Target, a TerB family tellurite resistance protein from Myxococcota: MSYHRAVTFDDLEEGERIALMGLVRLMVHVDGEFSREEVQALSGLARDLGAARFWASMSEVQTMEVGDLTAIVGEVARPEIREWMYGVLLGIAAVDGIADGESELLGWLMDAWSLGD

Starting nanobody binder, numbered sequentially along the chain: QVQLVESGGGLAKPGGSLRLSCVATGTVSKYARRGWYRQAPGKDRELVAEISHDGSAKYADSVKGRFTISRDDAKNAVYLQMSDLKSEDTAVYYCNINSKLSEVLTGESGNYWGQGTRVTVSS

Co-folded model of the target and the binder:
């Protein structure tokens, strides 16, 4: 995967797709309500990945148990994908200031994936 | 079940110092922000200081430069070092941990409050 082109769902393994969508779901829940700017950023991500598949995947993860989602997140192994997903989530959260719940989730993710230190 | 236990309150003279401690029993998210709030008689509860899991802290303008918040996650503890105390610091001080992630993951409240510890600053 290269920083010079947008990632699509074809670049992701099945577990990585579920992990990304599960993390988006968790971020919405910890924040309670996305800002207008965050919704715009999310819509941009959906367009880059493939909009139809993005919304179908979001519906899929809404039916899953939260414990299963966090287990699948922990199974993401590819370092480049870990770094890319973290950056995507941070970018969405930061468009108008990172909320407490978003900061908490990002901190958890950083530790789960051994990012930073 | 999480329980927050505050200590360190009491009587102080103007210019004096006190150190408040809050110890959590049970499991709490280390990623959640910790905070100290206070409520003076006849006033609303107000934020005094808060500290993130990465150690960054925020303070109410009225206490900047005089109070320091810190945390020790190995002990499940958060502290408030109060220096140069003033009569307007007189209040009941409350420890707060609010974990939105824990609430989402468990379906139970993640917002915990201590019982409060009284600080009185008088001549």
């Amino acid at each position: 995967m290269s920083y010079h082109r947008a990632v699509t769902f074809d670049d992701l393994e099945e577990g990585e797709r579920i992990a990304l969508m599960g993390l988006v779901r968790l971020m919405v829940h910890v924040d309670g309500e996305f800002s207008r700017e965050e919704v715009q950023a999310l819509s941009g991500l959906a367009r880059d990945l493939g909009a139809a598949r993005f919304w179908a995947s979001m519906s899929e993860v809404q039916t899953m148990e939260v414990g299963d989602l966090t287990a699948i997140v922990g199974e993401v192994a590819r370092p480049e994908i870990r770094e890319w997903m973290y950056g995507v989530l941070l970018g969405i959260a930061a468009v108008d200031g990172i909320a407490d719940g978003e900061s908490e989730l990002l901190g958890w993710l950083m530790d789960a994936w051994s990012l930073g230190d | 079940q999480v329980q927050l236990v505050e200590s360190g309150g009491g009587l102080a003279k103007p210019g004096g110092s006190l150190r408040l401690s809050c110890v959590a029993t049970g499991t709490v998210s280390k990623y959640a922000r910790r905070g100290w709030y206070r409520q003076a008689p006849g006033k609303d509860r107000e934020l005094v200081a808060e500290i993130s899991h990465d150690g960054s802290a925020k303070y109410a303008d009225s206490v900047k430069g005089r109070f320091t918040i810190s945390r020790d996650d190995a002990k499940n503890a958060v502290y408030l070092q109060m220096s140069d105390l003033k009569s307007e610091d007189t209040a009941v001080y409350y420890c707060n941990i609010n974990s939105k992630l824990s609430e989402v993951l468990t379906g139970e409240s993640g917002n915990y409050w201590g019982q409060g510890t009284r600080v009185t600053v008088s001549s």

All complexes of target and binder were modeled, and the binding outcomes drawn from them were predictions rather than measurements.

## Mutant 1

With serine in place of Val104 and tyrosine in place of Leu105, both in CDR3, the binder ended up with worse predicted binding than the starting design. Val104 had rested against target His29 and Val30, while binder Leu105 had grazed target Val66 and Thr70. The mutant could not be placed reliably, possibly because a small polar residue and a bulky aromatic one fitted this largely nonpolar patch poorly. The starting sequence remained the working design.

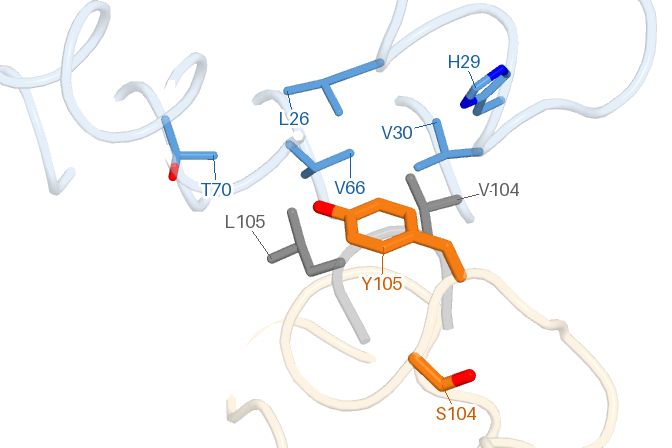
Tyrosine in place of Leu105 and serine in place of Val104, overlaid on the earlier pose, with old side chains gray, new ones orange and target Leu26, His29, Val30, Val66 and Thr70 blue. Each close-up shows one of several predicted models, with close polar atoms joined by dashes; a bond that most other predictions lack is treated as absent in the text.

## Mutant 2

When glutamine was included in place of both Asn98 and Leu101, the binder was predicted to fall far below the working design. Asn98 had only brushed target Glu104, but Leu101 had made a backbone hydrogen bond to it and nestled against target Glu104, Leu105 and Trp108. No dependable complex emerged. Putting a polar amide into that hydrophobic contact was the likelier cause, although neither mutation was tested alone.

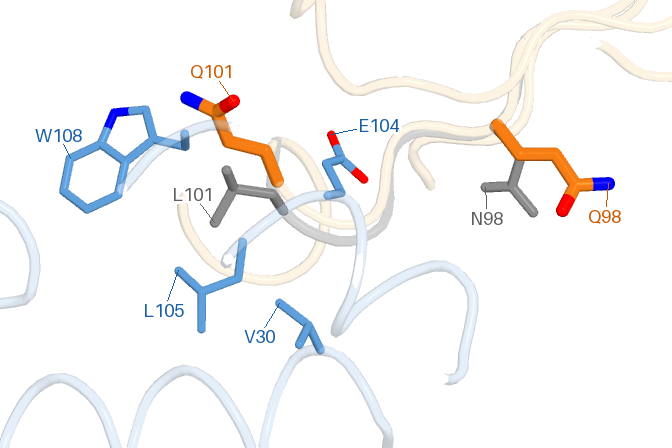
Glutamine in place of Leu101 and Asn98, overlaid on the earlier pose beside target Glu104, Leu105 and Trp108.

## Mutant 3

Once glycine was put in place of Ser99 and leucine in place of Val104, binding was expected to be poorer. Ser99 had hydrogen-bonded to target Glu104, and Val104 had met target His29 and Val30. The mutant's placement was uncertain, but glycine lacks a hydroxyl and adds flexibility, either of which may have unsettled CDR3.

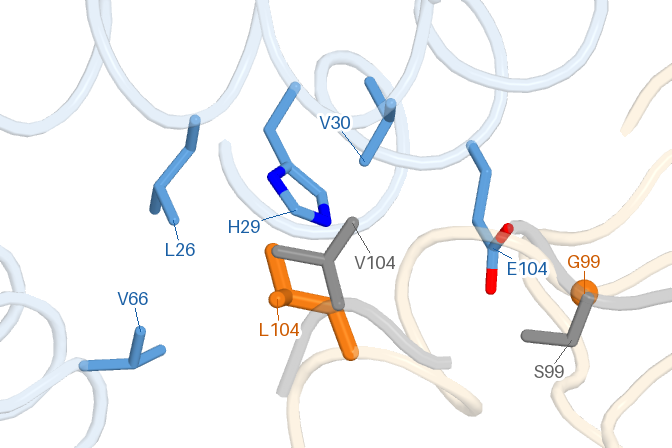
Leucine in place of Val104 and glycine in place of Ser99, with target Leu26, His29, Val30 and Glu104.

## Mutant 4

Threonine in place of Ser52, alanine in place of Ser102 and arginine in place of both Glu103 and Glu108 were assessed together; the binder was predicted to outperform the working design. Whereas Glu103 had made no lasting contact, Arg103 hydrogen-bonded to the backbone of target His29 and Val30. Binder Lys100 also gained a salt bridge with target Asp31, and binder Leu105 settled against target Leu26. Binder positions 52 and 108 stayed unengaged, and position 102 lost a faint contact with target Glu104.

Exchanging negative for positive charge near an acidic surface plausibly helped, although no mutation could be credited individually. All four were carried forward into the new working design.

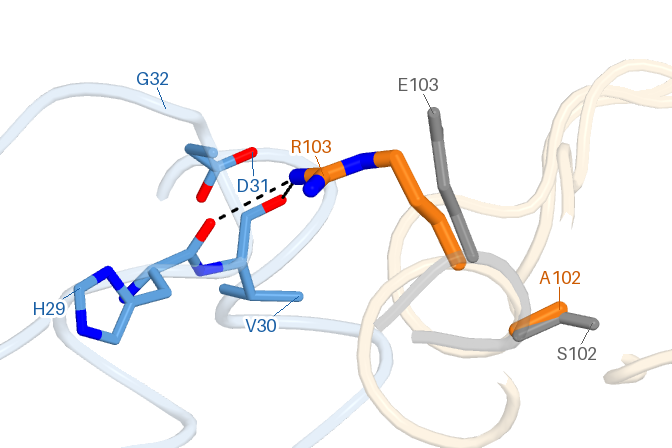
Arginine in place of Glu103 and alanine in place of Ser102, with target His29, Val30, Asp31 and Gly32.

## Mutant 5

As for serine in place of Tyr31, arginine in place of Lys100, leucine in place of Val104 and aspartate in place of Asn111, predicted binding ended up worse. Ser31 hydrogen-bonded to the backbone of target Glu104 and Trp108 but lost tyrosine's packing against Gly107. Arg100 kept lysine's contacts, Leu104 reached beyond target Val30 to Leu26 and His29, and position 111 stayed unengaged. Binder Leu105, however, left target Leu26, suggesting that the larger neighbor had displaced it.

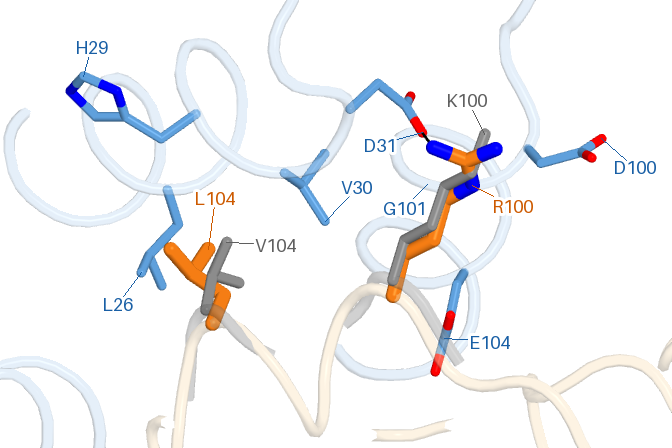
Arginine in place of Lys100 and leucine in place of Val104, with target Leu26, Val30, Asp31 and Glu104.

## Mutant 6

With proline in place of Ser29, histidine in place of Tyr31, arginine in place of Ser99 and phenylalanine in place of Leu105, the binder was predicted to underperform the working design by a wide margin. Both serines had hydrogen-bonded to target Glu104, Tyr31 had lain against target Glu104 and Gly107, and binder Leu105 had met target Leu26. Without a credible complex, the loss could not be traced to any one of these contacts.

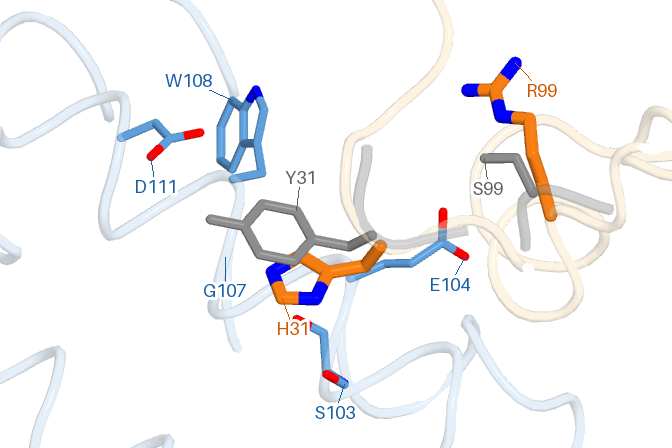
Histidine in place of Tyr31 and arginine in place of Ser99, overlaid on the earlier pose beside target Glu104, Gly107 and Trp108.

## Mutant 7

When histidine was put in place of Ser29 and aspartate in place of Ser109, binding was expected to be poorer. Ser29's hydrogen bond to target Glu104 gave way to glancing contacts with Glu104 and Trp108, while binder position 109 had no stable partner before or after. Either the lost bond or the added negative charge, unfavorable toward an acidic site, could have contributed.

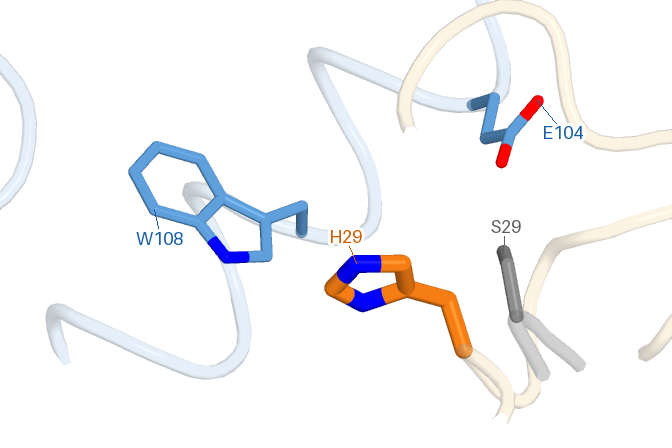
Histidine in place of Ser29, with target Glu104 and Trp108.

## Mutant 8

Tyrosine in place of Lys30 and aspartate in place of Lys100 were assessed; predicted binding fell below that of the working design. Tyr30 lost lysine's marginal contact with target Asp111. Binder Asp100 kept the backbone hydrogen bond to target Glu104, but forfeited the salt bridge with target Asp31 and brought a like charge close to Glu104, suggesting an electrostatic penalty. Binder Leu101 also parted from target Leu105, and binder Leu105 from target Leu26.

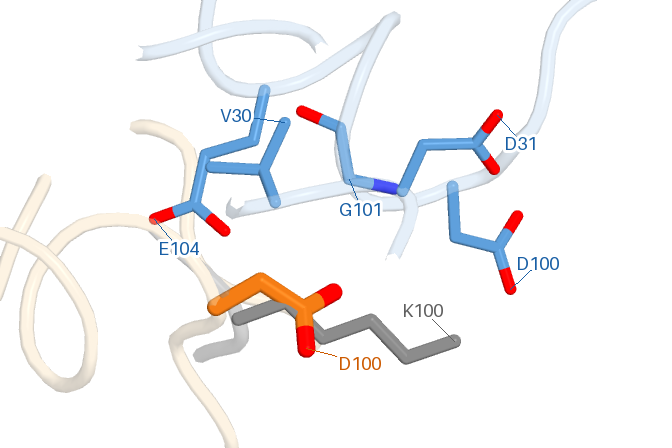
Aspartate in place of Lys100, with target Val30, Asp31, Gly101 and Glu104.

## Mutant 9

With glutamine in place of Tyr31, arginine in place of Lys100, phenylalanine in place of Leu101 and isoleucine in place of Val104, predicted binding ended up far worse. The original residues had spanned the site, from target Val30 and Asp31 to Glu104, Gly107 and Trp108. No trustworthy arrangement was found. A rigid ring may have fitted poorly into Leu101's space, but its effect was not isolated.

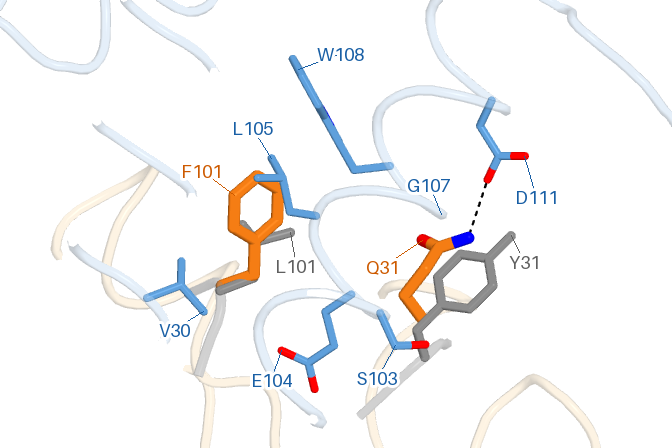
Phenylalanine in place of Leu101 and glutamine in place of Tyr31, with target Glu104, Leu105, Gly107 and Trp108.

## Mutant 10

Carrying lysine in place of Tyr31 and isoleucine in place of Val104, the binder was predicted to trail the working design. Lys31 still lay against target Glu104 but no longer covered Gly107, and Ile104 met target Val30 as valine had. Binder His53 gained contact with target Ser103, while binder Leu105 lost target Leu26. Glycine leaves a helix surface exposed, which a flat ring may have covered better than a flexible chain.

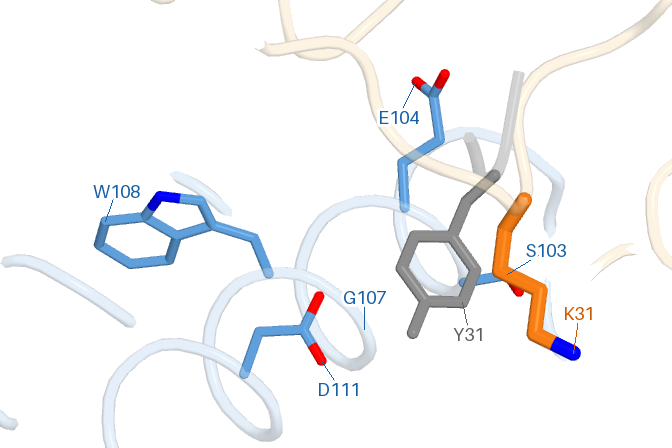
Lysine in place of Tyr31, with target Ser103, Glu104, Gly107 and Trp108.

## Mutant 11

Once serine was put in place of Tyr31 and arginine in place of Lys100, binding was expected to be much poorer. Tyr31 had covered target Glu104 and Gly107, and Lys100 had paired with target Asp31; the new contacts could not be established. Mutant 5 had contained both mutations yet suffered less, so their cost apparently depended on the surrounding sequence.

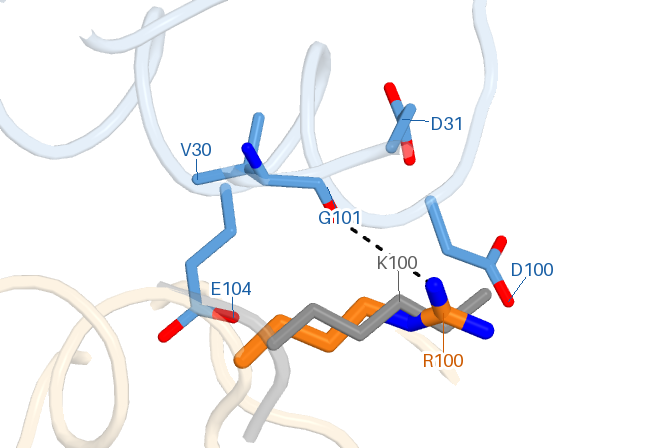
Arginine in place of Lys100, with target Asp31, Asp100, Gly101 and Glu104.

## Mutant 12

Methionine in place of Arg33, lysine in place of Ser99, isoleucine in place of Leu101 and leucine in place of Arg103 were assessed; predicted binding fell far short of the working design, with no reliable complex. The nonpolar replacements could not reproduce Arg33's salt bridge with target Asp100 or Arg103's hydrogen bonding to the target backbone. Ser99 and Leu101 had both held target Glu104, so several losses may have compounded.

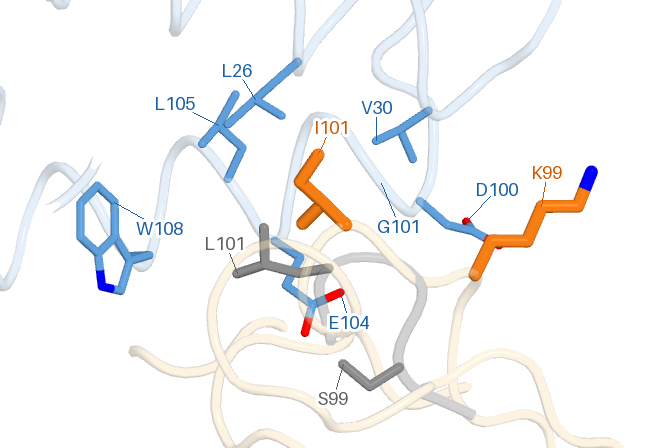
Isoleucine in place of Leu101 and lysine in place of Ser99, with target Asp100, Glu104, Leu105 and Trp108.

## Mutant 13

As for isoleucine in place of Lys30 and phenylalanine in place of Leu105, the binder ended up with worse predicted binding. Ile30 gave up a light contact with target Asp111. Phe105 lay against target Val66 and Thr70, whereas leucine had lain against Leu26, suggesting that the ring sat differently in this patch and that hydrophobicity alone might not suffice.

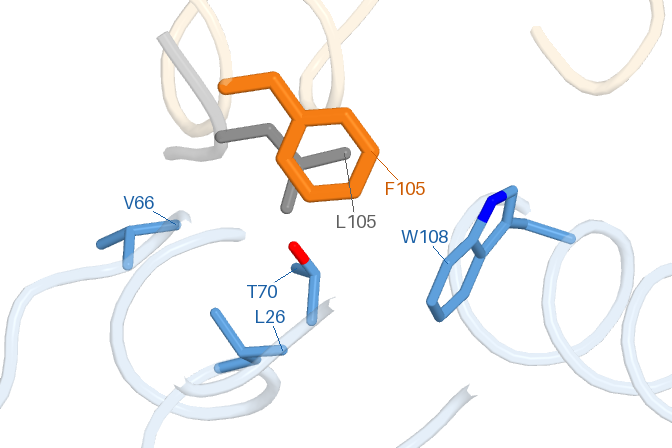
Phenylalanine in place of binder Leu105, with target Leu26, Val66, Thr70 and Trp108.

## Mutant 14

When serine in place of Arg33 and phenylalanine in place of Leu101 were included, the binder was predicted to lag far behind the working design. Its position on the target was unresolved. Short, neutral serine could not replace the salt bridge with target Asp100, and phenylalanine may have crowded target Leu105 and Trp108, where leucine had fitted.

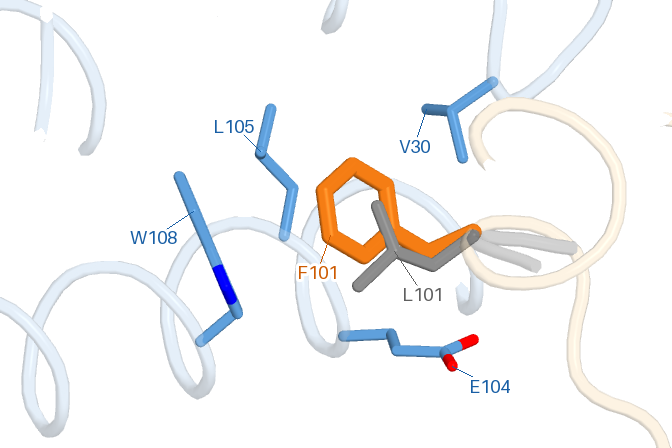
Phenylalanine in place of Leu101, with target Val30, Glu104, Leu105 and Trp108.

## Mutant 15

When histidine was put in place of Ser29 and lysine in place of Arg34, binding was expected to be far better. Binder His29 only skimmed target Glu104, giving up serine's hydrogen bond, and position 34 had no persistent target contact before or after. The gains appeared elsewhere: His53 in CDR2 hydrogen-bonded to the backbone and side chain of target Ser103, and binder Lys100 added packing against target Val30.

Because the same histidine had appeared in the unfavorable mutant 7, Lys34 may have helped indirectly by repositioning the loops, although the contacts of the mutated residues did not explain the gain. Both mutations were carried forward into the working design.

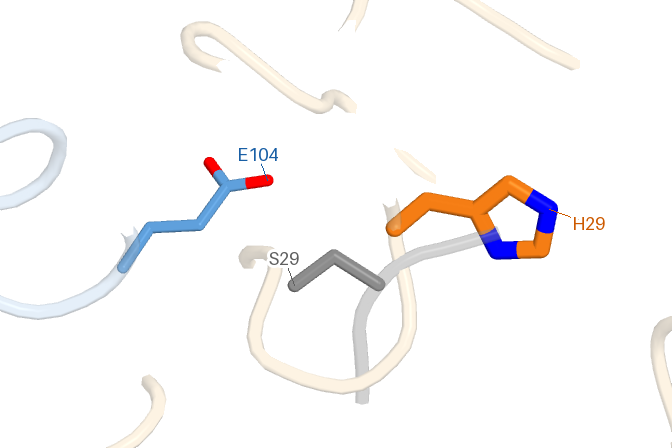
Histidine in place of Ser29, with target Glu104.

## Mutant 16

Serine in place of His29, lysine in place of Thr52, arginine in place of Lys100 and leucine in place of Val104 were assessed; the binder was predicted to perform far below the new working design. Ser29 did not recover its bond to target Glu104. Lys52 turned a slight contact with target Asp100 into a salt bridge, Leu104 added target Leu26, and Arg100 kept target Asp31 but lost Val30. Binder His53 lost its hydrogen bonds to target Ser103, and binder Leu105 left target Val66, losses that may have outweighed the new contacts.

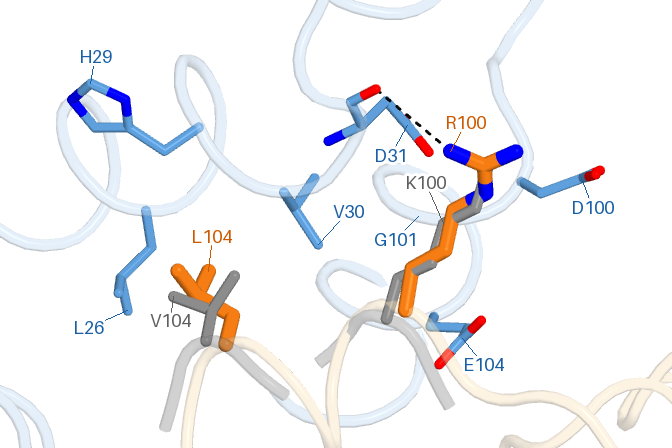
Arginine in place of Lys100 and leucine in place of Val104, with target Leu26, Val30, Asp31 and Gly101.

## Mutant 17

With aspartate in place of Tyr31, arginine in place of Asp54, alanine in place of Ser99 and glycine in place of Leu105, predicted binding ended up far worse. In the working design, Tyr31 lay along target Glu104, Gly107, Trp108 and Asp111, hydrogen-bonding to the last. Ser99 bonded to target Glu104, binder Leu105 covered target Leu26, Val66 and Thr70, and Asp54 was unengaged. No convincing complex formed, plausibly because contacting groups were removed and Asp31 of the binder would have faced an acidic helix.

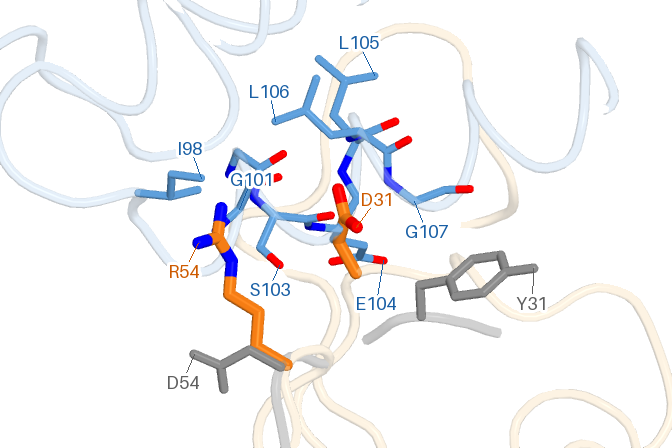
Aspartate in place of Tyr31 and arginine in place of Asp54, overlaid on the earlier pose beside target Glu102, Ser103, Glu104 and Gly107.

## Mutant 18

Carrying serine in place of Tyr31 and asparagine in place of Leu105, the binder was predicted to underperform the working design severely. The new contacts were uncertain, but serine was probably too short to span target Glu104 to Asp111 as tyrosine had, and asparagine too polar for the patch around target Leu26 and Val66.

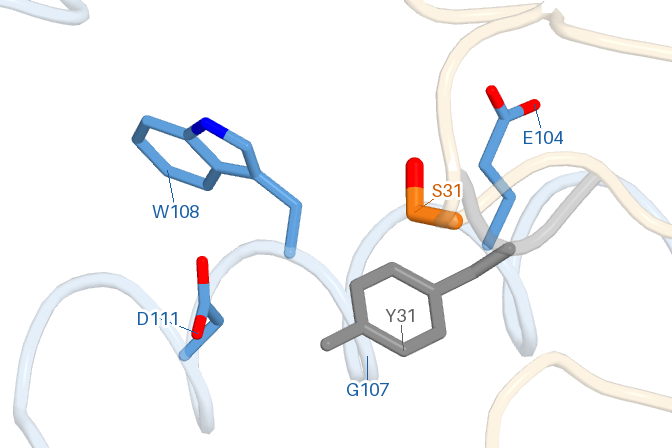
Serine in place of Tyr31, with target Glu104, Gly107, Trp108 and Asp111.

## Final design and target preferences

Mutant 15 was the best design overall, differing from the start by His29, Lys34, Thr52, Ala102, Arg103 and Arg108. It was predicted to bind far better than the starting nanobody, with moderate confidence in the modeled interface.

Final sequence: QVQLVESGGGLAKPGGSLRLSCVATGTVHKYARKGWYRQAPGKDRELVAEITHDGSAKYADSVKGRFTISRDDAKNAVYLQMSDLKSEDTAVYYCNINSKLARVLTGRSGNYWGQGTRVTVSS

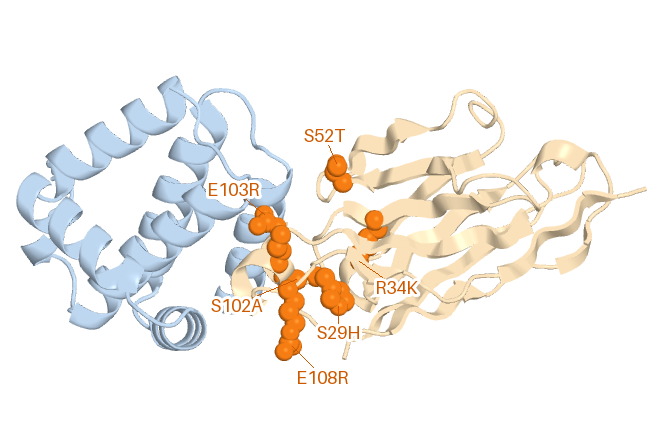
The final complex, with the target pale blue, the binder pale orange and side chains differing from the start shown as orange spheres.

Because mutations always came in groups, preferences at single positions remained inferences. Along the target helix spanning Ser103 to Asp111, the predictions favored an aromatic ring with a hydroxyl at binder position 31, a small hydrogen-bonding serine at 99, leucine at 101, and His53 within reach of target Ser103. They favored positive side chains opposite the target's acids, with binder Lys30, Arg33 and Lys100 paired with Asp111, Asp100 and Asp31, respectively, and binder Arg103 reaching the backbone of target Val30. The aliphatic Val104 and Leu105 of the binder suited the patch formed by target Leu26, Val30, Val66 and Thr70.

The predictions disfavored designs that replaced binder Tyr31, Ser99 or Leu101, removed positive charge at 30, 33 or 100, or put bulkier or polar residues at 104 and 105. Even conservative exchanges, such as arginine at 100 or isoleucine at 101, appeared only in designs with poorer predicted binding. The favored designs kept these central side chains intact and varied the positions around them.